User: I have a computed complex to learn from. The target is a polymerase nucleotidyl transferase domain-containing protein from an unclassified Elusimicrobiota, and the binder is an 88-residue minibinder.
Target sequence: MIDQEIVNRTIPILKSYGVARASIFGSFVRGEQTPKSDIDLLIQPPLGMTLFGLGGLCSDLEDALHRPVDLVQYDFIKPSLRKTIMNEKIDIL
Starting binder: SVRGFLRLLRKYGERVLYALEEYLKEVEKDPDEDDKEAIEKLRELIEELRTAFEKGEPPDEEKVSSLQEEVDKKPPPPYDAIRFLDLQ

Predicted starting complex, target first:
């Protein structure tokens, strides 16, 4: 079961950057997380998002969630991992 | 933000450089005259990062942030390096 506090903190930040589609995947959705686990997020960046914007989003998420956040774009999931990630993901936005 | 870009650079290092290099290659296939200044800043950014990584030294963070900010004002098509960034 995914921690609702993580979801509740993540959604407003994503929206403030114009992200309208996002999912959580990885250890947090499998229930295998530790206190040091990264939070794995799939995002669809809005058209025109730059490295400056992506960096700001990552930074704000890590500050709010107090742990590392790995951002993966839906279009750039490694082919070998795509089926696993898409089957396990939980859409949050 | 400046702080966010520097965090990406520290976290992903050469992956950010790779993404910028691939972006430049795509932009240079059919460069638009209106993008000349942004392309020049992109080349400077790439060279600053490449030089720092080759020397095993941290890049000049103020310089790389300023250069990235200039590129971000009007990114040449296909709009920005994030299309080539693999963060996995």
């Amino acid at each position: 079961m995914i921690d609702q506090e993580i979801v509740n903190r993540t959604i407003p930040i994503l929206k403030s950057y114009g992200v309208a589609r996002a999912s959580i995947f990885g250890s947090f959705v499998r229930g295998e997380q530790t206190p040091k686990s990264d939070i794995d997020l799939l995002i669809q960046p809005p058209l025109g998002m730059t490295l400056f914007g992506l960096g700001g989003l990552c930074s704000d998420l890590e500050d709010a969630l107090h742990r590392p956040v790995d951002l993966v774009q839906y279009d750039f999931i490694k082919p070998s991992l795509r089926k696993t990630i898409m089957n396990e993901k939980i859409d949050i936005l | 933000s400046v702080r966010g870009f520097l965090r990406l650079l520290r976290k992903y290092g050469e992956r950010v450089l790779y993404a910028l290099e691939e972006y430049l290659k795509e932009v240079e296939k059919d460069p638009d005259e209106d993008d000349k200044e942004a392309i020049e800043k992109l080349r400077e950014l790439i060279e600053e990062l490449r030089t720092a990584f080759e020397k095993g030294e941290p890049p000049d963070e103020e310089k790389v942030s300023s250069l990235q900010e200039e590129v971000d004002k009007k990114p040449p098509p296909p709009y920005d390096a994030i299309r080539f960034l693999d963060l996995q």
How does the binder sit, and how far can I trust the picture?

Expert: Helix 1 and the C-terminal loop of the binder do most of the work. On helix 1, Arg3 and Arg7 form salt bridges with the target's Asp63, and Arg7 and Lys11 with its Glu62. Leu8 lies against the target's Leu51, Leu54 and Gly55. Leu20 on helix 2 also meets Leu51, while Gln68 and Asp72 on helix 4 touch Phe52. In the loop, Ile82 contacts Pro45, Met49, Thr50, Leu51 and Leu54. Both the structures and the rankings here come from modelling, not from experiments, so every binding effect is a prediction. A mutation joins the working design only if it ranks higher.

User: Start with the loop. What does proline 75 to leucine do?

Expert: It ranks lower, so the working design keeps proline. Pro75 rests on the target's Thr50, but with Leu75 the model finds no placement it can trust. The contacts don't explain why, since leucine is greasy too.

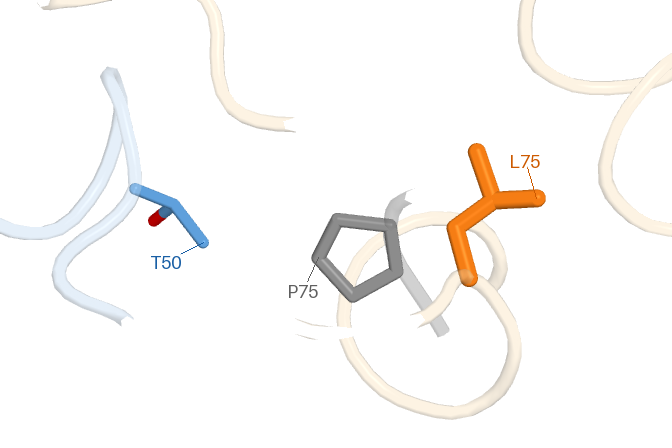
Proline 75 to leucine near the target's Thr50, with the old side chain in gray, the new one in orange and target residues in blue. Throughout, dashed lines are the polar contacts of just the one model drawn; the text goes by what most predictions agree on, which may be fewer bonds.

User: Next, two together: leucine 8 to glutamine on helix 1 and alanine 81 to phenylalanine in the loop.

Expert: The pair is predicted to destabilize the complex, and neither is kept. Leu8 touches Leu51, Leu54 and Gly55, and Ala81 touches Leu51; the variant has no reliable pose to compare. Polar glutamine probably suits the leucines poorly, but the larger Phe81 could share the blame.

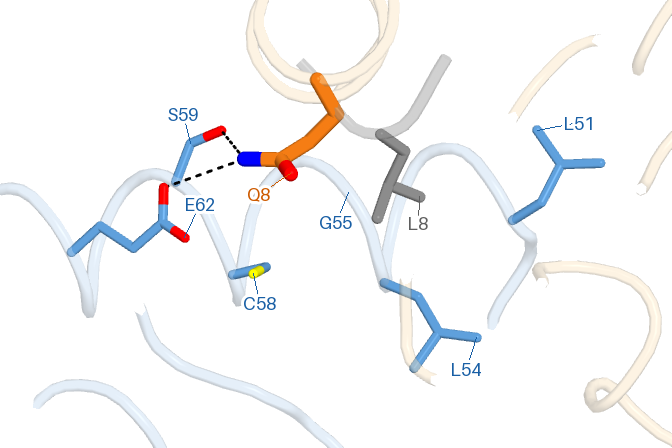
Leucine 8 to glutamine, near the target's Leu51, Leu54 and Gly55.

User: What about leucine 8 to alanine, with phenylalanine 84 to tyrosine?

Expert: Predicted binding is reduced, and the working design stands. Phe84 makes only marginal contact with the target's Phe76, whereas Leu8 has three neighbors. Alanine is probably too small to fill leucine's place, though the model gives no dependable pose and the two mutations aren't separated.

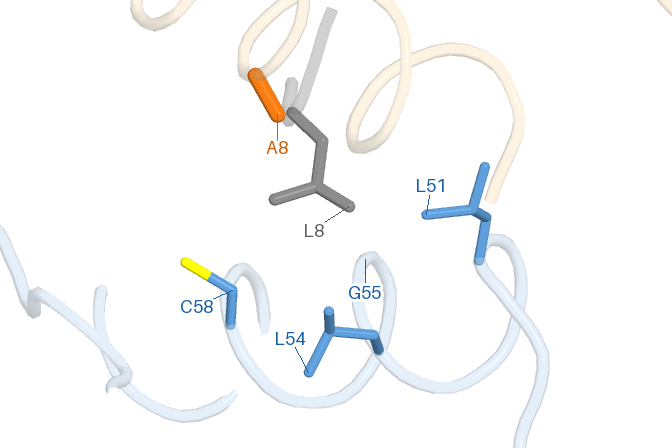
Leucine 8 to alanine, laid onto the earlier design's pose, near the target's Leu51, Leu54 and Gly55.

User: Now a triple: leucine 8 to threonine, lysine 11 to phenylalanine and glutamine 88 to tyrosine.

Expert: This round ranks lower and changes nothing in the working design. Lys11 pairs with the target's acidic Glu62 and Asp70, and its side chain hydrogen-bonds to the backbone of Val69. Gln88 touches Val72 and Lys78, with a side-chain hydrogen bond to the backbone of Lys78. No convincing pose shows what replaces these contacts. Phenylalanine has no charge to offer the acids, a likely cost, but one of three possible ones.

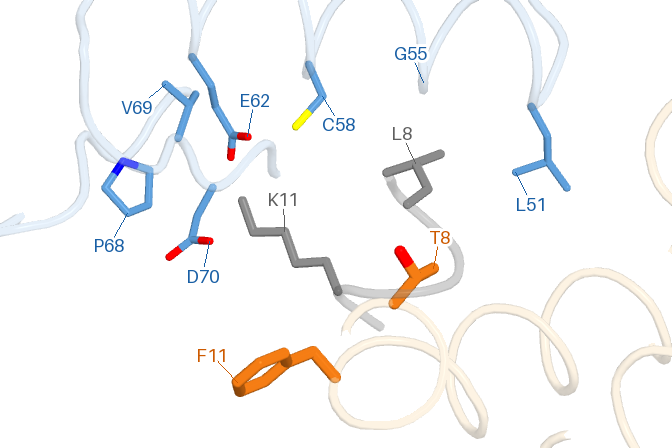
Lysine 11 to phenylalanine and leucine 8 to threonine, laid onto the earlier design's pose, near the target's Glu62, Val69, Asp70 and Leu51.

User: Then leucine 8 to phenylalanine, together with glutamine 68 to valine on helix 4?

Expert: Predicted affinity is about level, so neither mutation is carried forward. Phe8 leaves Leu51 and Leu54 but touches Gly55 and Cys58, and Val68 still meets Phe52 as Gln68 did. Elsewhere, Arg7 loses its salt bridge with Glu62 and Ala81 its contact with Leu51. Phenylalanine is still greasy, which may be why position 8 tolerates it here.

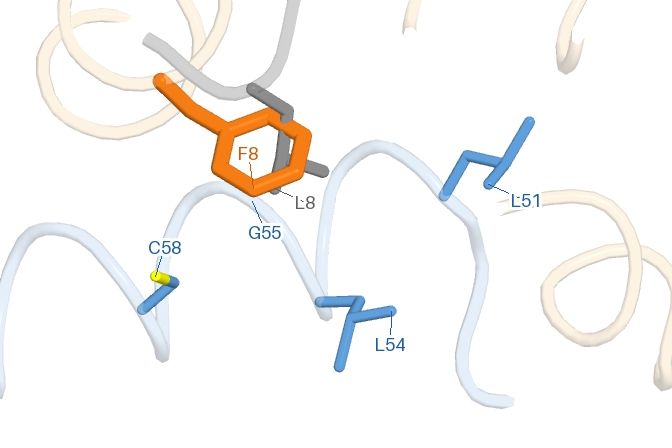
Leucine 8 to phenylalanine, near the target's Leu51, Leu54, Gly55 and Cys58.

User: Leucine 67 to valine, on its own?

Expert: This one ranks higher, and Val67 enters the working design. Leu67 has no steady contact with the target; Val67 rests on Phe52, and neighboring Val71 gains Thr50. The added greasy contact plausibly helps, and since the mutation is alone, the gain is its own. Why the smaller side chain makes the contact isn't clear from the model.

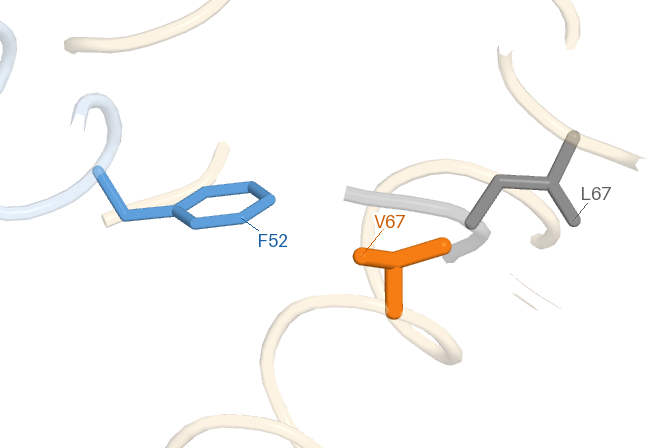
Leucine 67 to valine, near the target's Phe52.

User: With Val67 in place, try glutamine 68 to valine, tyrosine 79 to proline and isoleucine 82 to alanine.

Expert: Together they are predicted to destabilize the complex, and all three are dropped. Ile82 reaches Pro45, Met49, Thr50, Leu51, Leu54 and Gln73; Ala82 keeps only Met49 and Leu54, plus the backbone hydrogen bond to Gln73. Val68 still touches Phe52, and position 79 has no steady contact either way. Val67 also loses Phe52, although Val71 and Asp72 gain it. Alanine's small size is the likeliest weakness, but not an isolated one.

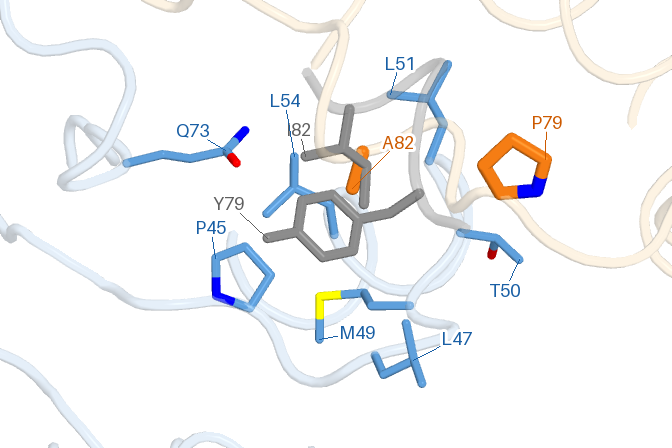
Isoleucine 82 to alanine and tyrosine 79 to proline, near the target's Met49, Leu51, Leu54 and Gln73.

User: Helix 2 next: leucine 20 to arginine.

Expert: It ranks far lower, and leucine stays. Leu20 lies against the target's Leu51, and with Arg20 the predicted pose falls apart. A charged side chain is probably a poor partner for that leucine. No other mutation clouds this round.

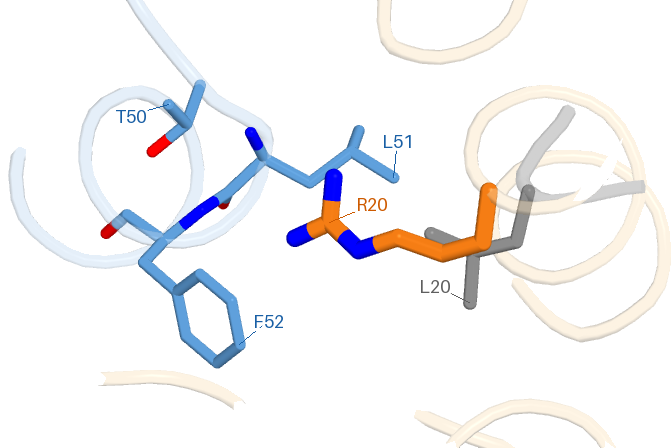
Leucine 20 to arginine, laid onto the earlier design's pose, near the target's Leu51.

User: How about valine 71 to asparagine, isoleucine 82 to serine and leucine 85 to tyrosine?

Expert: Predicted affinity falls a long way, and the working design is unchanged. Val71 touches Thr50, Ile82 has its broad set of contacts, and Leu85 only grazes Leu51, Leu54 and Gln73. The variant yields no usable pose. Small, polar Ser82 probably can't replace isoleucine's greasy bulk, but the round can't apportion the damage.

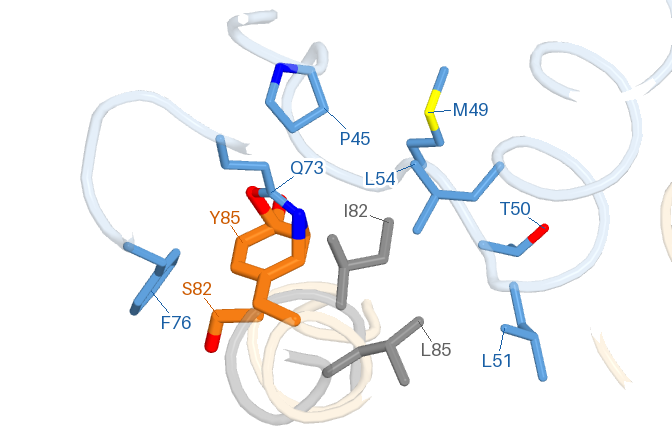
Isoleucine 82 to serine and leucine 85 to tyrosine, near the target's Pro45, Met49, Leu51, Leu54 and Gln73.

User: Leucine 8 to glutamate, with tyrosine 79 to aspartate?

Expert: The complex is predicted to be strongly destabilized, and both are rejected. Tyr79 has no steady contact to lose, while Leu8 still sits on Leu51, Leu54 and Gly55. Putting a negative charge beside those leucines is the likelier problem, though the pose is too uncertain to show it.

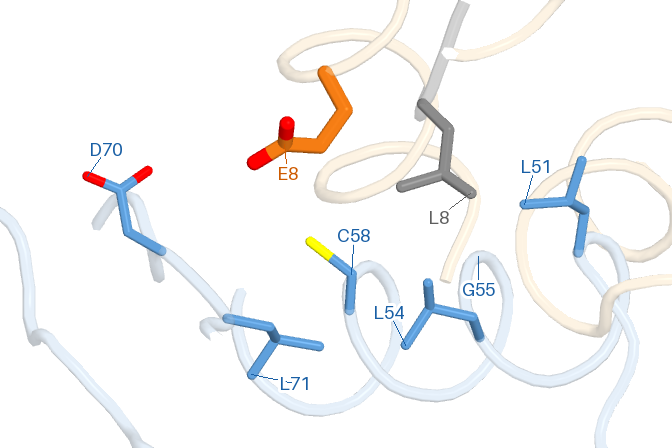
Leucine 8 to glutamate, laid onto the earlier design's pose, near the target's Leu51, Leu54 and Gly55.

User: And lysine 36 to glutamate on helix 3?

Expert: Predicted binding is essentially unchanged, so the working design keeps lysine. Neither side chain has a steady contact with the target, which probably explains why even a reversed charge matters so little.

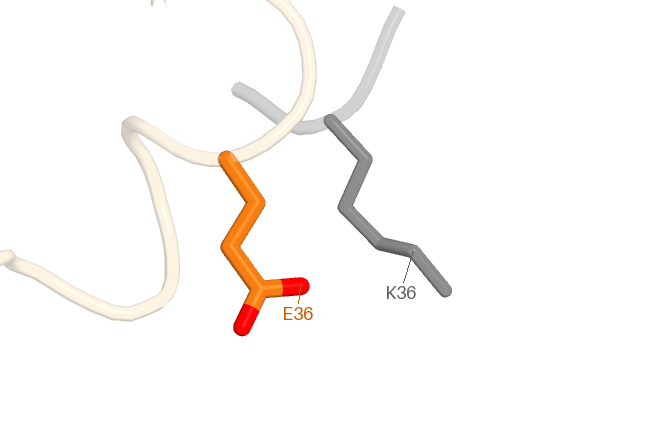
Lysine 36 to glutamate, with no target residue close enough to be drawn.

User: Another triple: arginine 3 to asparagine, leucine 8 to threonine and tyrosine 79 to valine.

Expert: It ranks far lower, and none is kept. Arg3 forms a salt bridge with the target's Asp63, which uncharged asparagine can't do. Thr8 is also smaller and more polar than the leucine it replaces. Either loss could matter; without a credible pose, the model doesn't say which dominates.

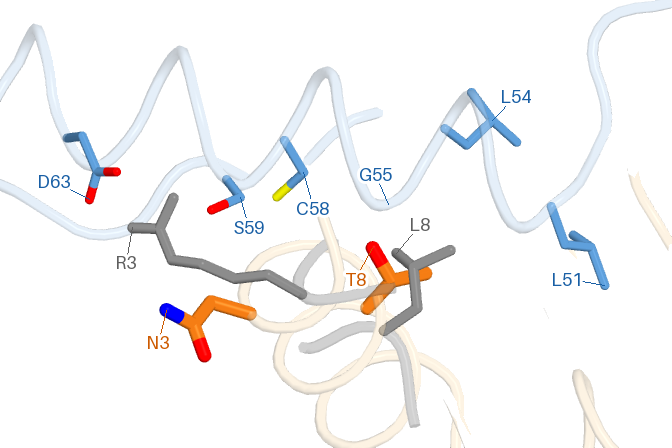
Leucine 8 to threonine and arginine 3 to asparagine, near the target's Leu51, Leu54, Gly55 and Asp63.

User: Leucine 8 to tyrosine, plus aspartate 86 to glutamate?

Expert: Predicted binding is reduced, and the working design holds. Asp86 has no steady contact, and glutamate keeps its charge. Tyr8 is aromatic like phenylalanine but adds a polar hydroxyl, which may sit badly near the leucines. That is tentative, as the predicted placement is unreliable.

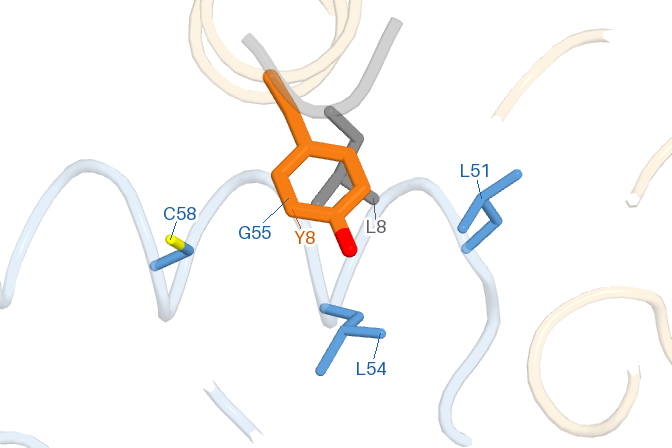
Leucine 8 to tyrosine, near the target's Leu51, Leu54, Gly55 and Cys58.

User: What of serine 1 to threonine, lysine 11 to leucine and arginine 83 to lysine?

Expert: Predicted affinity drops sharply, and all three are discarded. Ser1 shares a backbone-to-backbone hydrogen bond with Phe52, Lys11 pairs with Glu62 and Asp70, and Arg83 touches Phe76. Leu11 gives up the positive charge facing those acids, a plausible cost, but no firm pose separates it from the other changes.

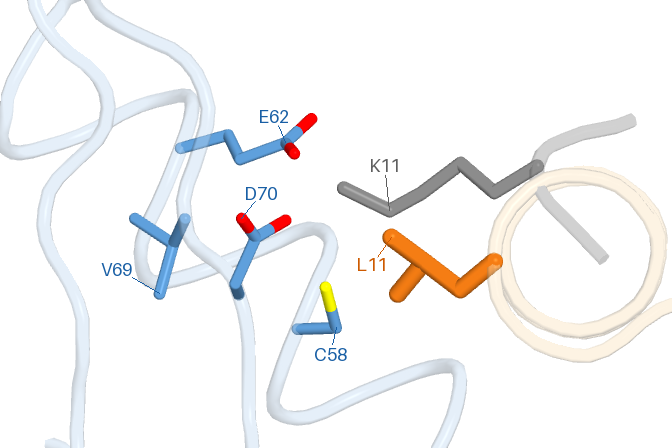
Lysine 11 to leucine, near the target's Cys58, Glu62, Val69 and Asp70.

User: Now glutamate 33 to proline, in the loop before helix 3, with valine 71 to histidine.

Expert: The pair ranks higher, and both join the working design. Position 33 has no steady target contact before or after. Val71 touches Thr50; His71 touches Thr50 and Phe52, and Gln88 gains a side-chain hydrogen bond to the backbone of Lys78. An aromatic ring beside Phe52 is a reasonable explanation, but Pro33 could contribute too.

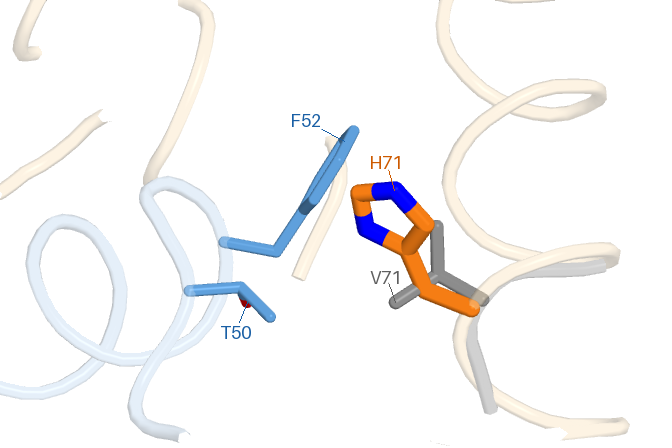
Valine 71 to histidine, near the target's Thr50 and Phe52.

User: Back to helix 1: phenylalanine 5 to leucine and arginine 7 to methionine.

Expert: Predicted binding is reduced, and neither is carried forward. Leu5 still touches Leu51 and Phe52, as Phe5 does. Arg7 has salt bridges with Glu62 and Asp63 and a hydrogen bond to Ser59; Met7 keeps contact with Ser59 and adds Cys58, but has no charge for the acids. That loss is the likelier cause, though the mutations aren't tested apart.

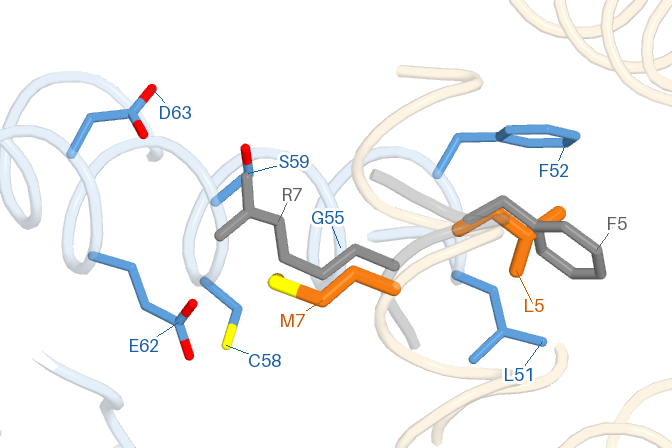
Arginine 7 to methionine and phenylalanine 5 to leucine, near the target's Leu51, Phe52, Ser59, Glu62 and Asp63.

User: Serine 66 to glutamate, alanine 81 to glutamine and aspartate 86 to proline?

Expert: This set ranks far higher, and all three enter the working design. Ala81 touches only Leu51; Gln81 touches Thr50 and Leu51, and its side chain hydrogen-bonds to the backbone of Leu51. Pro86 now meets Phe76, while Glu66 touches nothing. Tyr79 also gains Leu47 and a backbone-to-backbone hydrogen bond with Gly48, though Ile82 loses its backbone bond to Gln73. Glutamine's extra reach and polarity may help, but the credit belongs to the set.

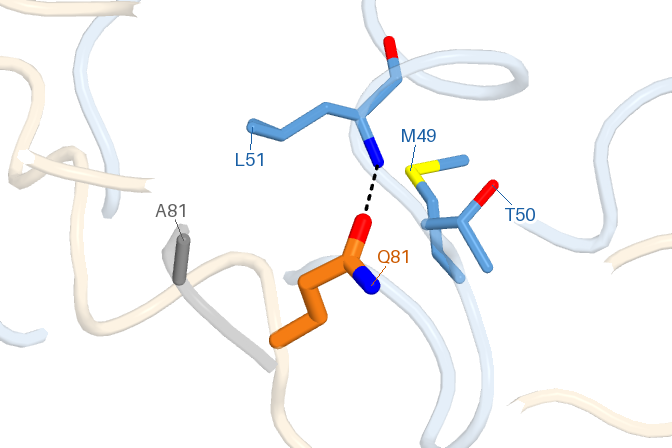
Alanine 81 to glutamine, near the target's Met49, Thr50 and Leu51.

User: From there, arginine 7 to leucine, lysine 11 to methionine and valine 16 to methionine?

Expert: The complex is predicted to be much less stable, and the working design remains as it is. Arg7 and Lys11 both pair with the target's acids, while Val16 barely reaches Leu51. Removing two positive charges is a likely cause, though the pose is unresolved and the three changes come together.

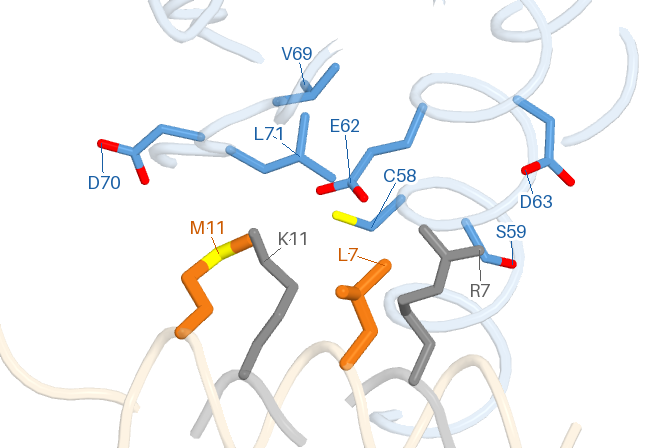
Arginine 7 to leucine and lysine 11 to methionine, near the target's Ser59, Glu62, Asp63 and Val69.

User: And leucine 20 to asparagine?

Expert: It ranks far lower, and leucine stays. Leu20 still rests on Leu51, and the model loses its confident pose with Asn20. Like arginine, asparagine is polar where the target offers a greasy side chain.

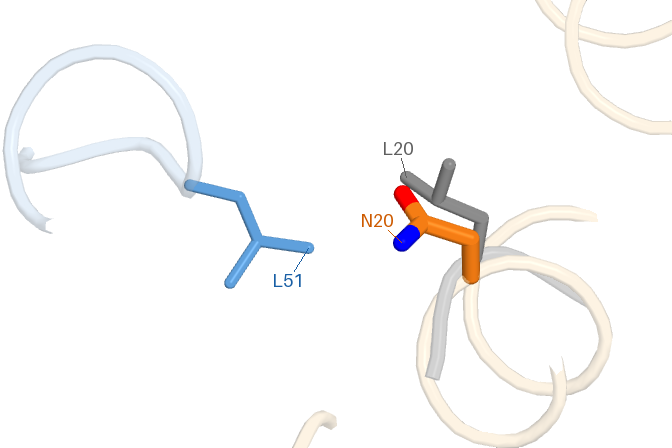
Leucine 20 to asparagine, laid onto the earlier design's pose, near the target's Leu51.

User: So where does the working design end up, and what does this target want?

Expert: The best design carries leucine 67 to valine, glutamate 33 to proline, valine 71 to histidine, serine 66 to glutamate, alanine 81 to glutamine and aspartate 86 to proline. It ranks far higher than the start, with a confidently predicted interface.
Final binder: SVRGFLRLLRKYGERVLYALEEYLKEVEKDPDPDDKEAIEKLRELIEELRTAFEKGEPPDEEKVSEVQEEHDKKPPPPYDQIRFLPLQ

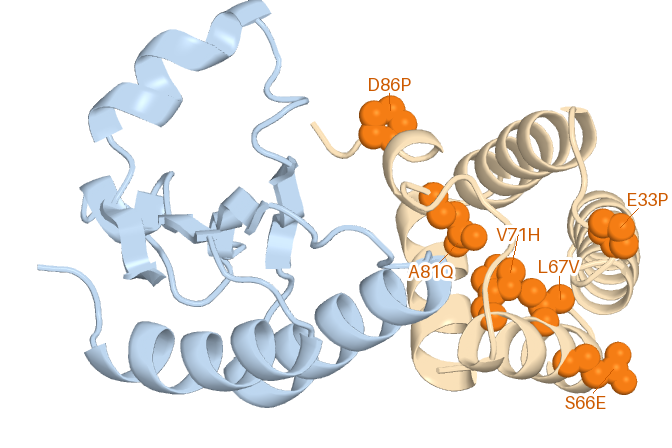
The whole final complex, with the target in pale blue, the binder in pale orange and the side chains that differ from the start as orange spheres.

The predictions favor a greasy core flanked by positive charge. The clearest case is position 20: keep leucine against the target's Leu51, since arginine and asparagine each fail alone. Position 8 also favors leucine. Phenylalanine roughly holds level, while alanine, threonine, tyrosine, glutamine and glutamate all rank lower, though always alongside other mutations. Ile82 appears to need its bulk, as the rounds with alanine or serine there do worse.

Arg3, Arg7 and Lys11 face the acidic Glu62 and Asp63, and every round that removes one of these charges ranks lower, again never in isolation. On helix 4, valine at 67 helps by itself, and histidine at 71 is promising beside Phe52. In the loop, keep Pro75; glutamine at 81 and proline at 86 look favorable as part of their set. Avoid polar side chains against Leu51, uncharged ones facing the acids, and effort spent on positions like 36 that never reach the target.